Binding a mixed surface is a problem of chemical bookkeeping: burying an oily side chain usually pays, while taking a polar group out of water costs something unless it finds a new partner. The surface in question belonged to a YdhG-like domain-containing protein from Deinococcus, where aromatic and aliphatic residues lay among polar and charged ones. The binder was a nanobody, numbered here sequentially along its chain.

The target sequence: MPAEDFPRIYDRLKKILQKYEGVLTEHQSPTFTLDKESYGLRDPHNDGSAGFFGATVIQSKYVSFYLMPVYLEPGLLKDISPELKKRMQGKSCFNFKTYDEGLLDELDRLTEVGFAYYEAFHLVQPEPQT

The starting nanobody: EVQLVESGGGLVQPGGSLRLSCAASGFTFSDYNMAWFRQAPGKEREFVAESFLGIFQFYGASVVGRFTMSRDDSKNTVYLQMNSLRAEDTAVYYCAAKSGRLSTLLYQYWGQGTLVTVSS

The two are predicted to dock like this:
Amino acid sequence: MPAEDFPRIYDRLKKILQKYEGVLTEHQSPTFTLDKESYGLRDPHNDGSAGFFGATVIQSKYVSFYLMPVYLEPGLLKDISPELKKRMQGKSCFNFKTYDEGLLDELDRLTEVGFAYYEAFHLVQPEPQT
Amino acid sequence: EVQLVESGGGLVQPGGSLRLSCAASGFTFSDYNMAWFRQAPGKEREFVAESFLGIFQFYGASVVGRFTMSRDDSKNTVYLQMNSLRAEDTAVYYCAAKSGRLSTLLYQYWGQGTLVTVSS
């Protein structure tokens, strides 16, 4: 059943994002609120949406994956499969109703490309070593 | 013509509350991310709160737990409920809007601001 896949999809999407903890910081209370089960990452040096990198959210009808790099640089989407493209809603959100390892693996690779873009062009360089 | 008009500012005692409103016109309100910023005399503009992509809400560390942002699309209005006010909350409060349809992190439209003074 589609709804039964949601925890499994969420866990896989969360693992995609968790690779970037340490460089990026988890969205946490009290400065972030969302009345839904979610996991998200941000640049710790910026406030609000300026720091948003990506998130996975369990919605009523699907599990969403938000990826800010593809919103900021649509060219990153040029080589994605038609099947993954069909899961997009808007410019930065991918929605999944069923578990599909191939699509989630593709999204993992896209997220790696997205992180490299985000790190190179949007993260403030680390403060100089003293 | 796009307009953002803040209201509800005034003089309040420490520990008090105020509710700010920002009425928006000239654009499709549901397509925009909305935020509150503030600027105290002699200080840089500070992020206060943001409603982003319809589901995400962010708050500045200095106001978290005391301020609540809300949004009423039927009235094209955002609100900022400010509780447990302190002297350091004294500032001009600005409403800002950013298109969710454009690839930008910059706020495109700003109101003229409403003054909040917290003083005993």
């Amino acid at each position: 059943m589609p709804a039964e896949d949601f925890p499994r999809i969420y866990d896989r999407l969360k693992k995609i994002l968790q690779k970037y903890e340490g460089v990026l910081t988890e969205h946490q209370s009290p400065t972030f609120t969302l009345d839904k089960e979610s996991y998200g990452l941000r640049d710790p040096h910026n406030d609000g949406s300026a720091g948003f990198f990506g998130a996975t959210v369990i919605q009523s009808k699907y599990v969403s994956f938000y990826l800010m790099p593809v919103y900021l640089e649509p060219g990153l989407l040029k080589d994605i499969s038609p099947e993954l493209k069909k899961r997009m809603q808007g410019k930065s959100c991918f929605n999944f109703k069923t578990y599909d390892e191939g699509l989630l693996d593709e999204l993992d690779r896209l997220t790696e490309v997205g992180f490299a873009y985000y790190e190179a062009f949007h993260l403030v360089q680390p403060e100089p070593q003293t | 013509e796009v307009q953002l008009v803040e209201s509800g500012g005034g003089l309040v005692q420490p520990g008090g509350s105020l509710r700010l409103s920002c009425a928006a016109s000239g654009f499709t309100f549901s397509d925009y991310n909305m935020a509150w910023f503030r600027q105290a005399p002699g200080k840089e503009r500070e992020f206060v709160a943001e409603s982003f992509l319809g589901i995400f809400q962010f708050y500045g560390a200095s106001v978290v737990g005391r301020f609540t942002m809300s949004r009423d699309d039927s009235k094209n209005t955002v609100y900022l409920q400010m509780n447990s006010l302190r002297a350091e909350d004294t500032a001009v409060y600005y409403c800002a809007a950013k298109s969710g349809r454009l690839s930008t992190l910059l706020y495109q439209y700003w109101g003229q601001g409403t003054l909040v003074t917290v003083s005993s």

Every structure and every change in binding came from a computer model judging predicted interfaces, and none was measured. In each round, a script made one or more swaps in the best design so far, the incumbent.

## Round 1: Ile55Trp

We began in the nanobody's CDR2 with Ile55Trp. The isoleucine lay against the target's Leu34, Val57 and Tyr66. The swap was predicted to be unfavorable for binding. Tryptophan reached the target's Tyr66, Tyr71 and Ser92, but the pose moved, and the binder's Leu53 and Phe56 lost contacts. The ring was probably too bulky for the original seat.

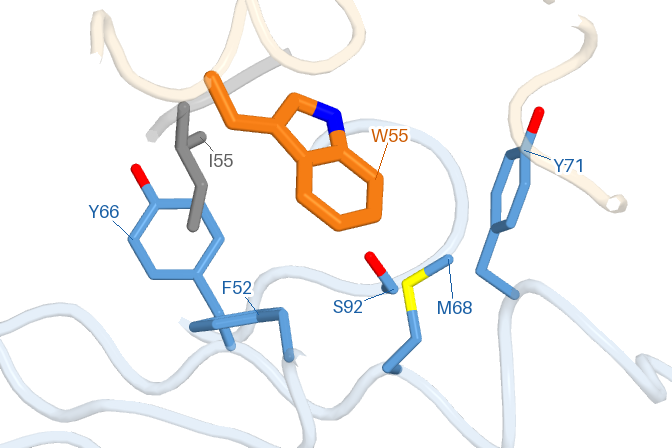
Ile55Trp near target Tyr66, Tyr71 and Ser92, with the old binder laid onto the new pose, the old side chain gray, the new one orange and target residues blue. The close-ups each come from a single predicted structure, whose polar contacts are dashed; the description keeps to bonds found in a majority of the models.

## Round 2: Phe52Ile and Leu105Ser

The binder's Phe52, in CDR2, rested on the target's Ser49, Phe52 and Met68, while Leu105, in CDR3, touched target Leu72. With Phe52Ile and Leu105Ser in place, predicted binding was far weaker than for the incumbent. The model could not place this variant reliably. Shrinking both hydrophobic side chains may have removed too much support, though their shares could not be separated.

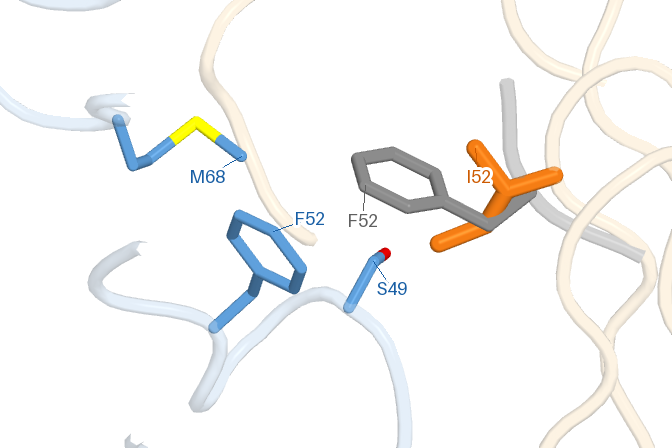
Phe52Ile, laid onto the earlier pose, with target Ser49, Phe52 and Met68.

## Round 3: Gln57Thr and Leu102Lys

Both old residues used their backbones for hydrogen bonds, Gln57 in CDR2 with target Thr33 and Leu102 in CDR3 with target Tyr71. Introduced into the incumbent, Gln57Thr and Leu102Lys produced a predicted loss in binding. Lys102 kept its bond, whereas Thr57 only grazed the target's Thr31 and Phe32. The pairing left it unclear which swap was responsible.

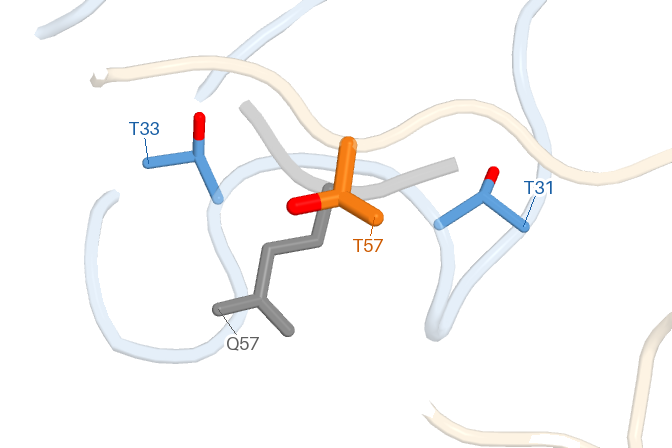
Gln57Thr with target Thr31 and Thr33.

## Round 4: Arg101Leu

In CDR3, Arg101 made a backbone hydrogen bond to the target's Lys91. Honestly, the Arg101Leu mutant looked like an improvement in the model, and it became the incumbent. Leucine merely brushed Lys91, so new contacts did not explain the gain. Removing a positive charge beside a lysine may have relieved some repulsion.

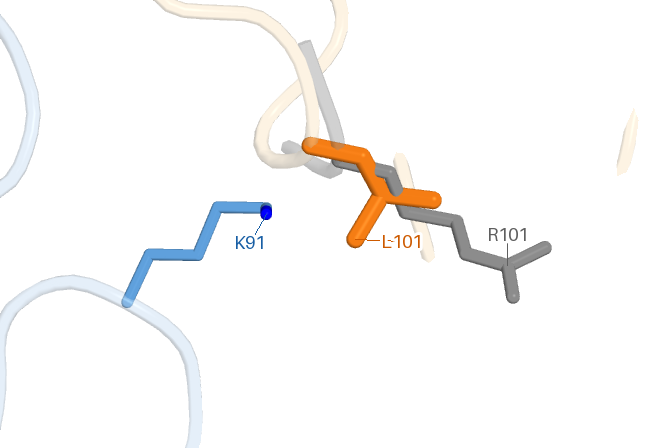
Arg101Leu with target Lys91.

## Round 5: Lys98Arg and Gly100Arg

Still in CDR3, Lys98 hydrogen-bonded to target Ser49, and Gly100 skimmed target Tyr71. The Lys98Arg, Gly100Arg variant probably bound better, by the model's estimate, and both swaps were carried forward. Arg98 kept the Ser49 bond, Arg100 lightly touched Tyr71 and Lys91, and the binder's Thr104 gained a backbone hydrogen bond to Tyr71. Perhaps the loop had settled into a better shape.

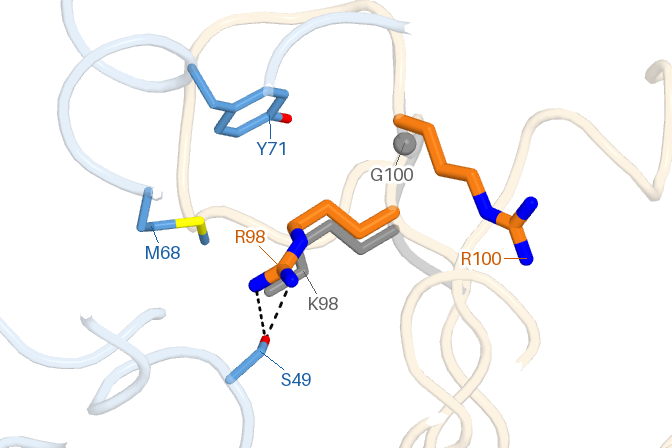
Lys98Arg and Gly100Arg with target Ser49, Met68 and Tyr71.

## Round 6: Asn33Asp, Gln57Thr and Leu102Arg

The binder's Asn33, in CDR1, had no stable partner on the target, while Gln57 and Leu102 still made their backbone bonds to target Thr33 and Tyr71. The model flagged Asn33Asp, Gln57Thr and Leu102Arg together as probably tighter than the incumbent, and all three stayed. Asp33 remained unengaged, Thr57 held the backbone bond this time, and Arg102 only brushed Tyr71. The contacts offered no explanation, but Gln57Thr had now appeared in both a losing and a winning combination.

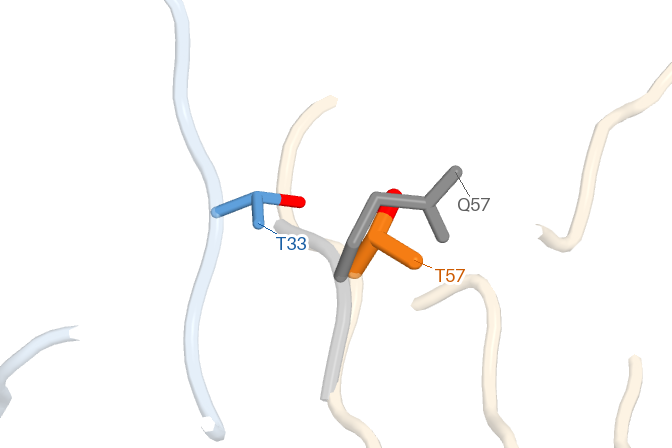
Gln57Thr with target Thr33.

## Round 7: Ile55Pro, Phe56Tyr and Phe58Asn

These swaps all fell in CDR2. Ile55 touched the target's Leu34 and Tyr66; Phe56 nestled among its Phe32, Leu34, Phe52, Ala55, Val57 and Tyr66; and Phe58 met its His27, Phe32, Gly48 and Phe52. Ile55Pro, Phe56Tyr and Phe58Asn together were predicted to be strongly unfavorable for binding. No trustworthy pose emerged. Constraining the backbone while making two aromatic positions more polar plausibly disrupted this hydrophobic patch.

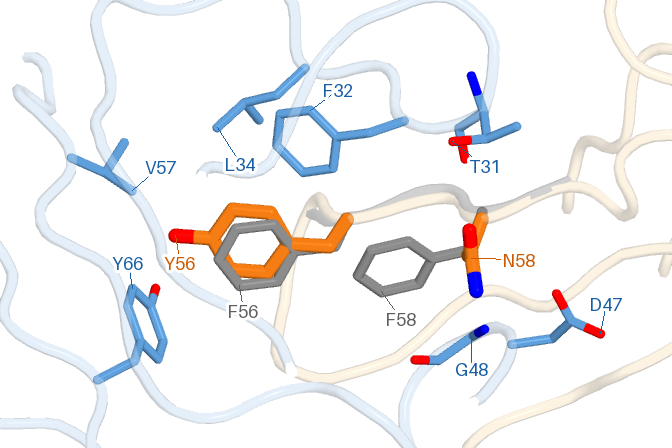
Phe56Tyr and Phe58Asn, laid onto the earlier pose, with target Phe32, Leu34, Gly48, Val57 and Tyr66.

## Round 8: Thr57His, Arg100Asp and Leu105Met

Thr57 was backbone-bonded to target Thr33, Arg100 grazed target Tyr71 and Lys91, and Leu105 now lay against target Ala50, Met68 and Leu72. With Thr57His, Arg100Asp and Leu105Met in place, computed binding was much weaker. Yet His57 kept the bond, Asp100 leaned on Tyr71, and Met105 reached the target's Ser49, Met68, Tyr71 and Leu72. The contacts did not account for the loss, although a carboxylate pressed against an aromatic residue could have been costly.

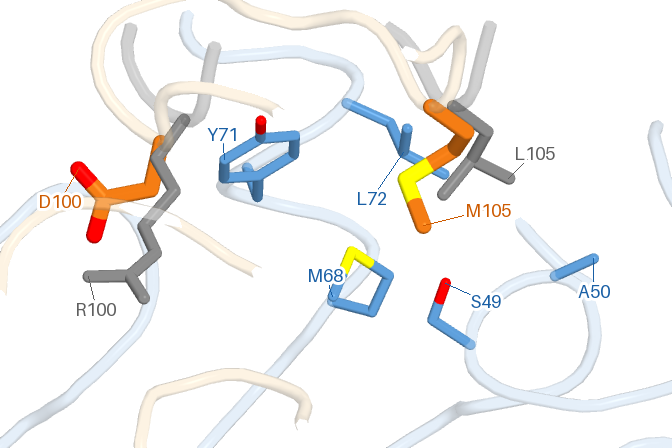
Leu105Met and Arg100Asp with target Ser49, Ala50, Met68, Tyr71 and Leu72.

## Round 9: Phe52Leu

Next came Phe52Leu, at the binder ring that contacted the target's Ser49, Phe52 and Met68. Introduced alone, it produced a loss in predicted binding. Leucine kept the first two partners but no longer reached Met68. This suggested that the position needed the ring's size and shape as well as its hydrophobicity, consistent with the earlier isoleucine variant.

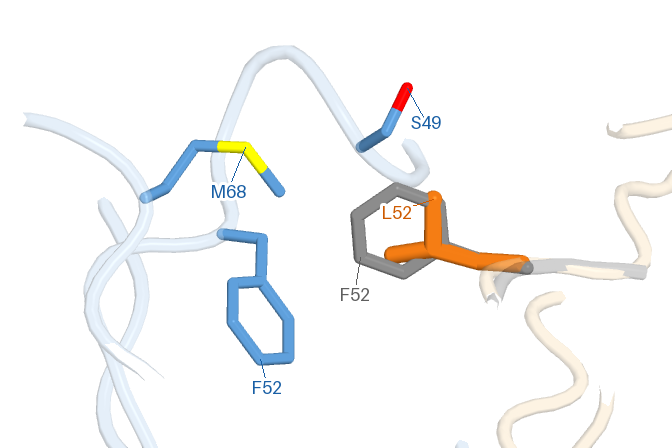
Phe52Leu with target Ser49, Phe52 and Met68.

## Round 10: Ser103Lys and Leu105Asp

Ser103, in CDR3, hydrogen-bonded to target Tyr71 through both backbone and side chain, and Leu105 covered target Ala50, Met68 and Leu72. Frankly, the Ser103Lys, Leu105Asp mutant looked like a large step backward in the model. Neither new residue held a lasting contact, and the binder's Ser99 and Thr104 lost their bonds to Tyr71, while CDR2 contacts shifted. Charges probably suited neither the close hydrogen bonding nor the oily patch beside it.

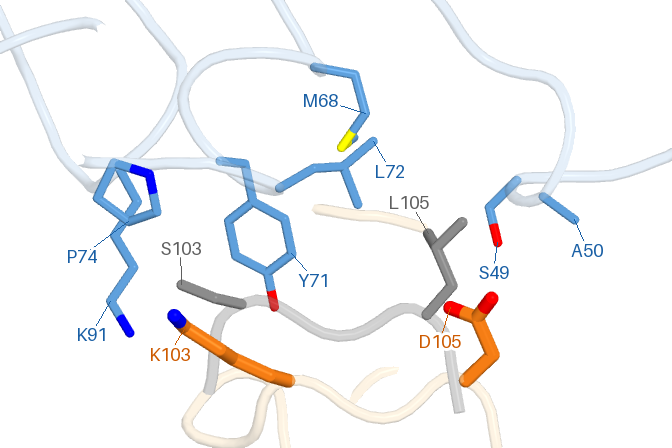
Leu105Asp and Ser103Lys with target Ala50, Met68, Tyr71, Leu72 and Pro74.

## Round 11: Thr104Ser

The binder's Thr104 made a backbone hydrogen bond to target Tyr71. The Thr104Ser variant was predicted to bind about equally, and the incumbent stayed. Serine preserved the bond, so threonine's extra methyl group apparently contributed little.

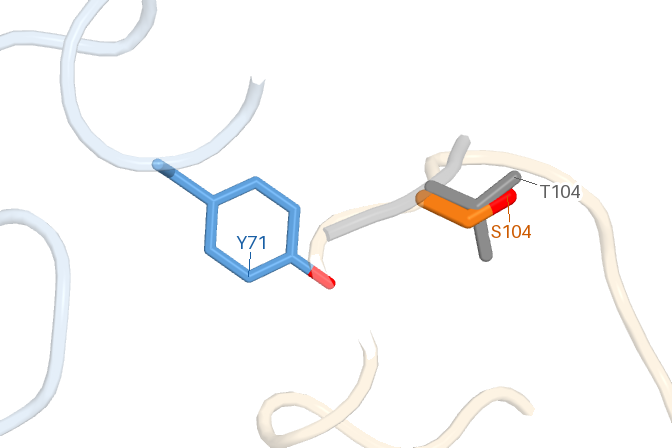
Thr104Ser with target Tyr71.

## Round 12: Phe56Tyr and Phe58Tyr

Here each binder ring gained a hydroxyl. Phe56 sat in the hydrophobic cluster around target Phe32, Val57 and Tyr66, and Phe58 touched target His27, Phe32, Gly48 and Phe52. The model flagged Phe56Tyr with Phe58Tyr as probably far looser than the incumbent. Tyr58 gained a hydrogen bond to His27 but left Phe32 and Phe52. Tyr56 lost the target's Leu34, Val57 and Tyr66, and Ile55 also lost Leu34. The new bond apparently could not repay the disturbed packing.

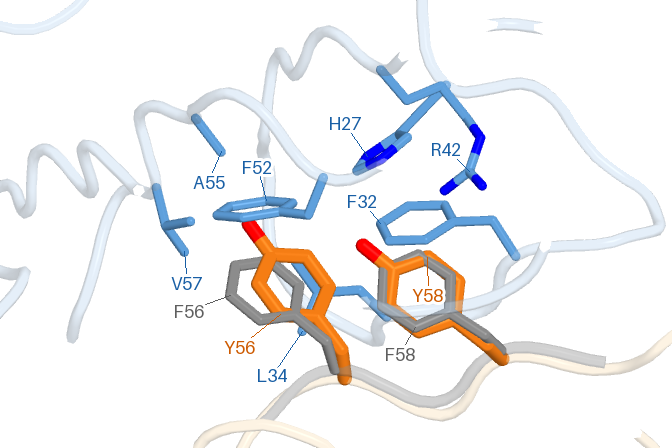
Phe56Tyr and Phe58Tyr with target His27, Phe32, Leu34, Phe52, Ala55 and Val57.

## Round 13: Tyr59Ser and Ser103Lys

Tyr59, in CDR2, paired its backbone with that of target Thr31, while Ser103 bonded to target Tyr71. Tyr59Ser with Ser103Lys was computed to be unfavorable for binding. Ser59 kept the backbone pairing, but Lys103 traded the Tyr71 bonds for contact with target Pro74. Ser99 again lost Tyr71, and Ile55 lost target Leu34. Suspicion fell on the lysine, though it was never tested alone.

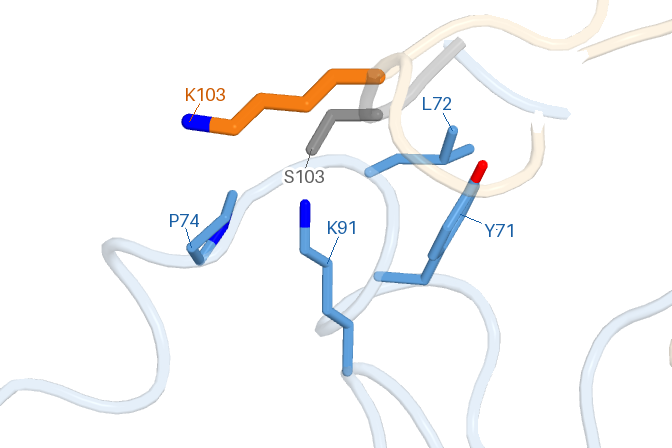
Ser103Lys with target Tyr71, Leu72, Pro74 and Lys91.

## Round 14: Leu53Tyr and Thr57Ser

In CDR2, Leu53 leaned against target Tyr66, and Thr57 was backbone-bonded to target Thr33. With Leu53Tyr and Thr57Ser in place, modelled binding was weaker than for the incumbent. Both interactions survived, leaving the loss unexplained by the contacts. The larger tyrosine had found no additional partner.

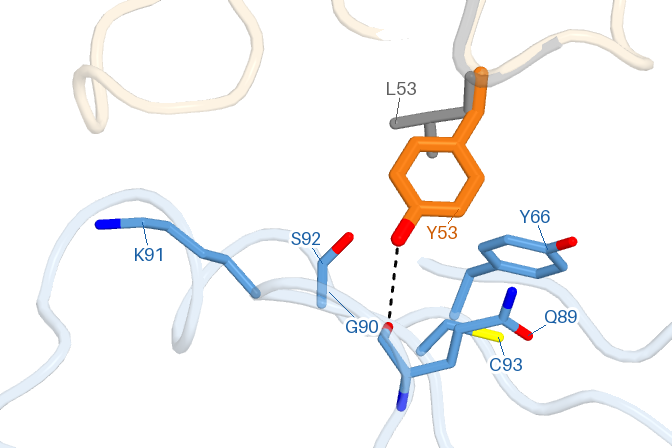
Leu53Tyr with target Tyr66 and the stretch from Gln89 to Cys93.

## Round 15: Thr57Arg and Arg98Leu

Both old residues made hydrogen bonds, Thr57 to the backbone of target Thr33 and Arg98 to target Ser49. Introduced into the incumbent, Thr57Arg and Arg98Leu produced a predicted gain in binding, and both were kept. Arg57 had no persistent contact and Leu98 only grazed Ser49, but the binder's Leu101 now rested against target Lys91. Evidently those hydrogen bonds were dispensable here. Removing a charge near the interface may have helped, though neither swap was isolated.

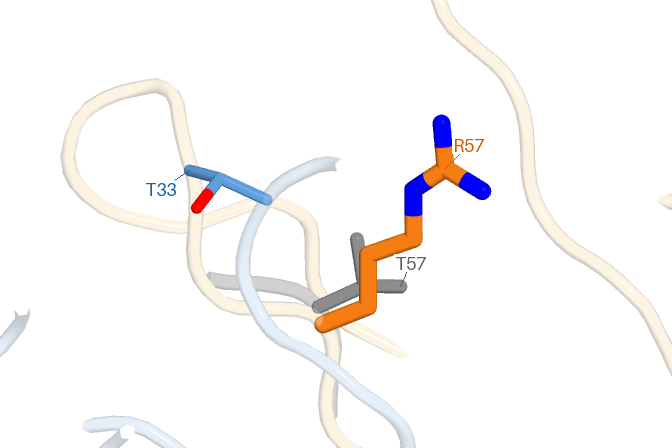
Thr57Arg with target Thr33.

## Round 16: Ile55Met

The binder's Ile55 now touched target Val57 and Tyr66. The Ile55Met variant probably bound worse, according to the model. Methionine kept both partners and added target Leu34. In CDR3, however, Ser103 lost its backbone bond to target Tyr71 while meeting Leu72, and Leu101 exchanged packing against Lys91 for a backbone bond. As with tryptophan, a longer side chain may have unsettled the fit elsewhere.

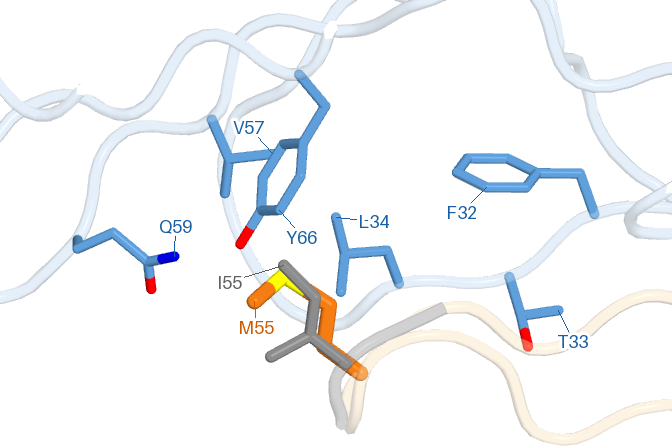
Ile55Met with target Phe32, Leu34, Val57 and Tyr66.

## What the target wanted

The best design came from round 15 and was predicted to bind far better than the start, with a confidently modelled interface. Its net swaps were Asn33Asp, Gln57Arg, Lys98Leu, Gly100Arg, Arg101Leu and Leu102Arg.

The final sequence: EVQLVESGGGLVQPGGSLRLSCAASGFTFSDYDMAWFRQAPGKEREFVAESFLGIFRFYGASVVGRFTMSRDDSKNTVYLQMNSLRAEDTAVYYCAALSRLRSTLLYQYWGQGTLVTVSS

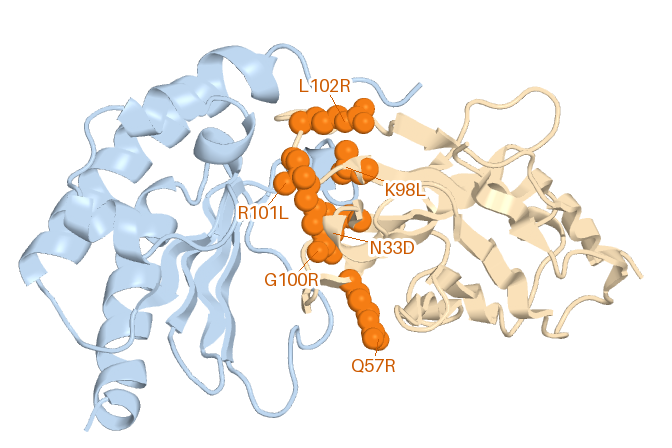
The whole final complex, with the target pale blue, the binder pale orange and side chains that differ from the start as orange spheres.

The predictions favored keeping the hydrophobic face of CDR2 intact. That meant phenylalanine at binder position 52, reaching target Met68; compact, branched Leu53 and Ile55 against target Tyr66; and plain phenyl rings at 56 and 58, around target Phe52. Binder Glu50 hydrogen-bonded to target Ser49, and framework residues Phe37, Phe47 and Trp110 added contacts, but none of these was varied.

In CDR3, the model favored a loop that bonded to target Tyr71 through the backbones of residues 99 and 102 to 104. Small, polar Ser103 added its side chain, and either threonine or serine served at 104. Leucine was preferred over arginine at 101, beside target Lys91, and Leu105 covered target Met68 and Leu72. Positions 57 and 98 accepted quite different side chains, at least in combination.

The predictions argued against longer side chains at 55 and smaller ones at 52. From combined swaps, they also discouraged added polarity at 56 and 58, lysine at 103, and polar or charged residues at 105. Above all, they favored preserving the fit of both loops over adding any one new contact.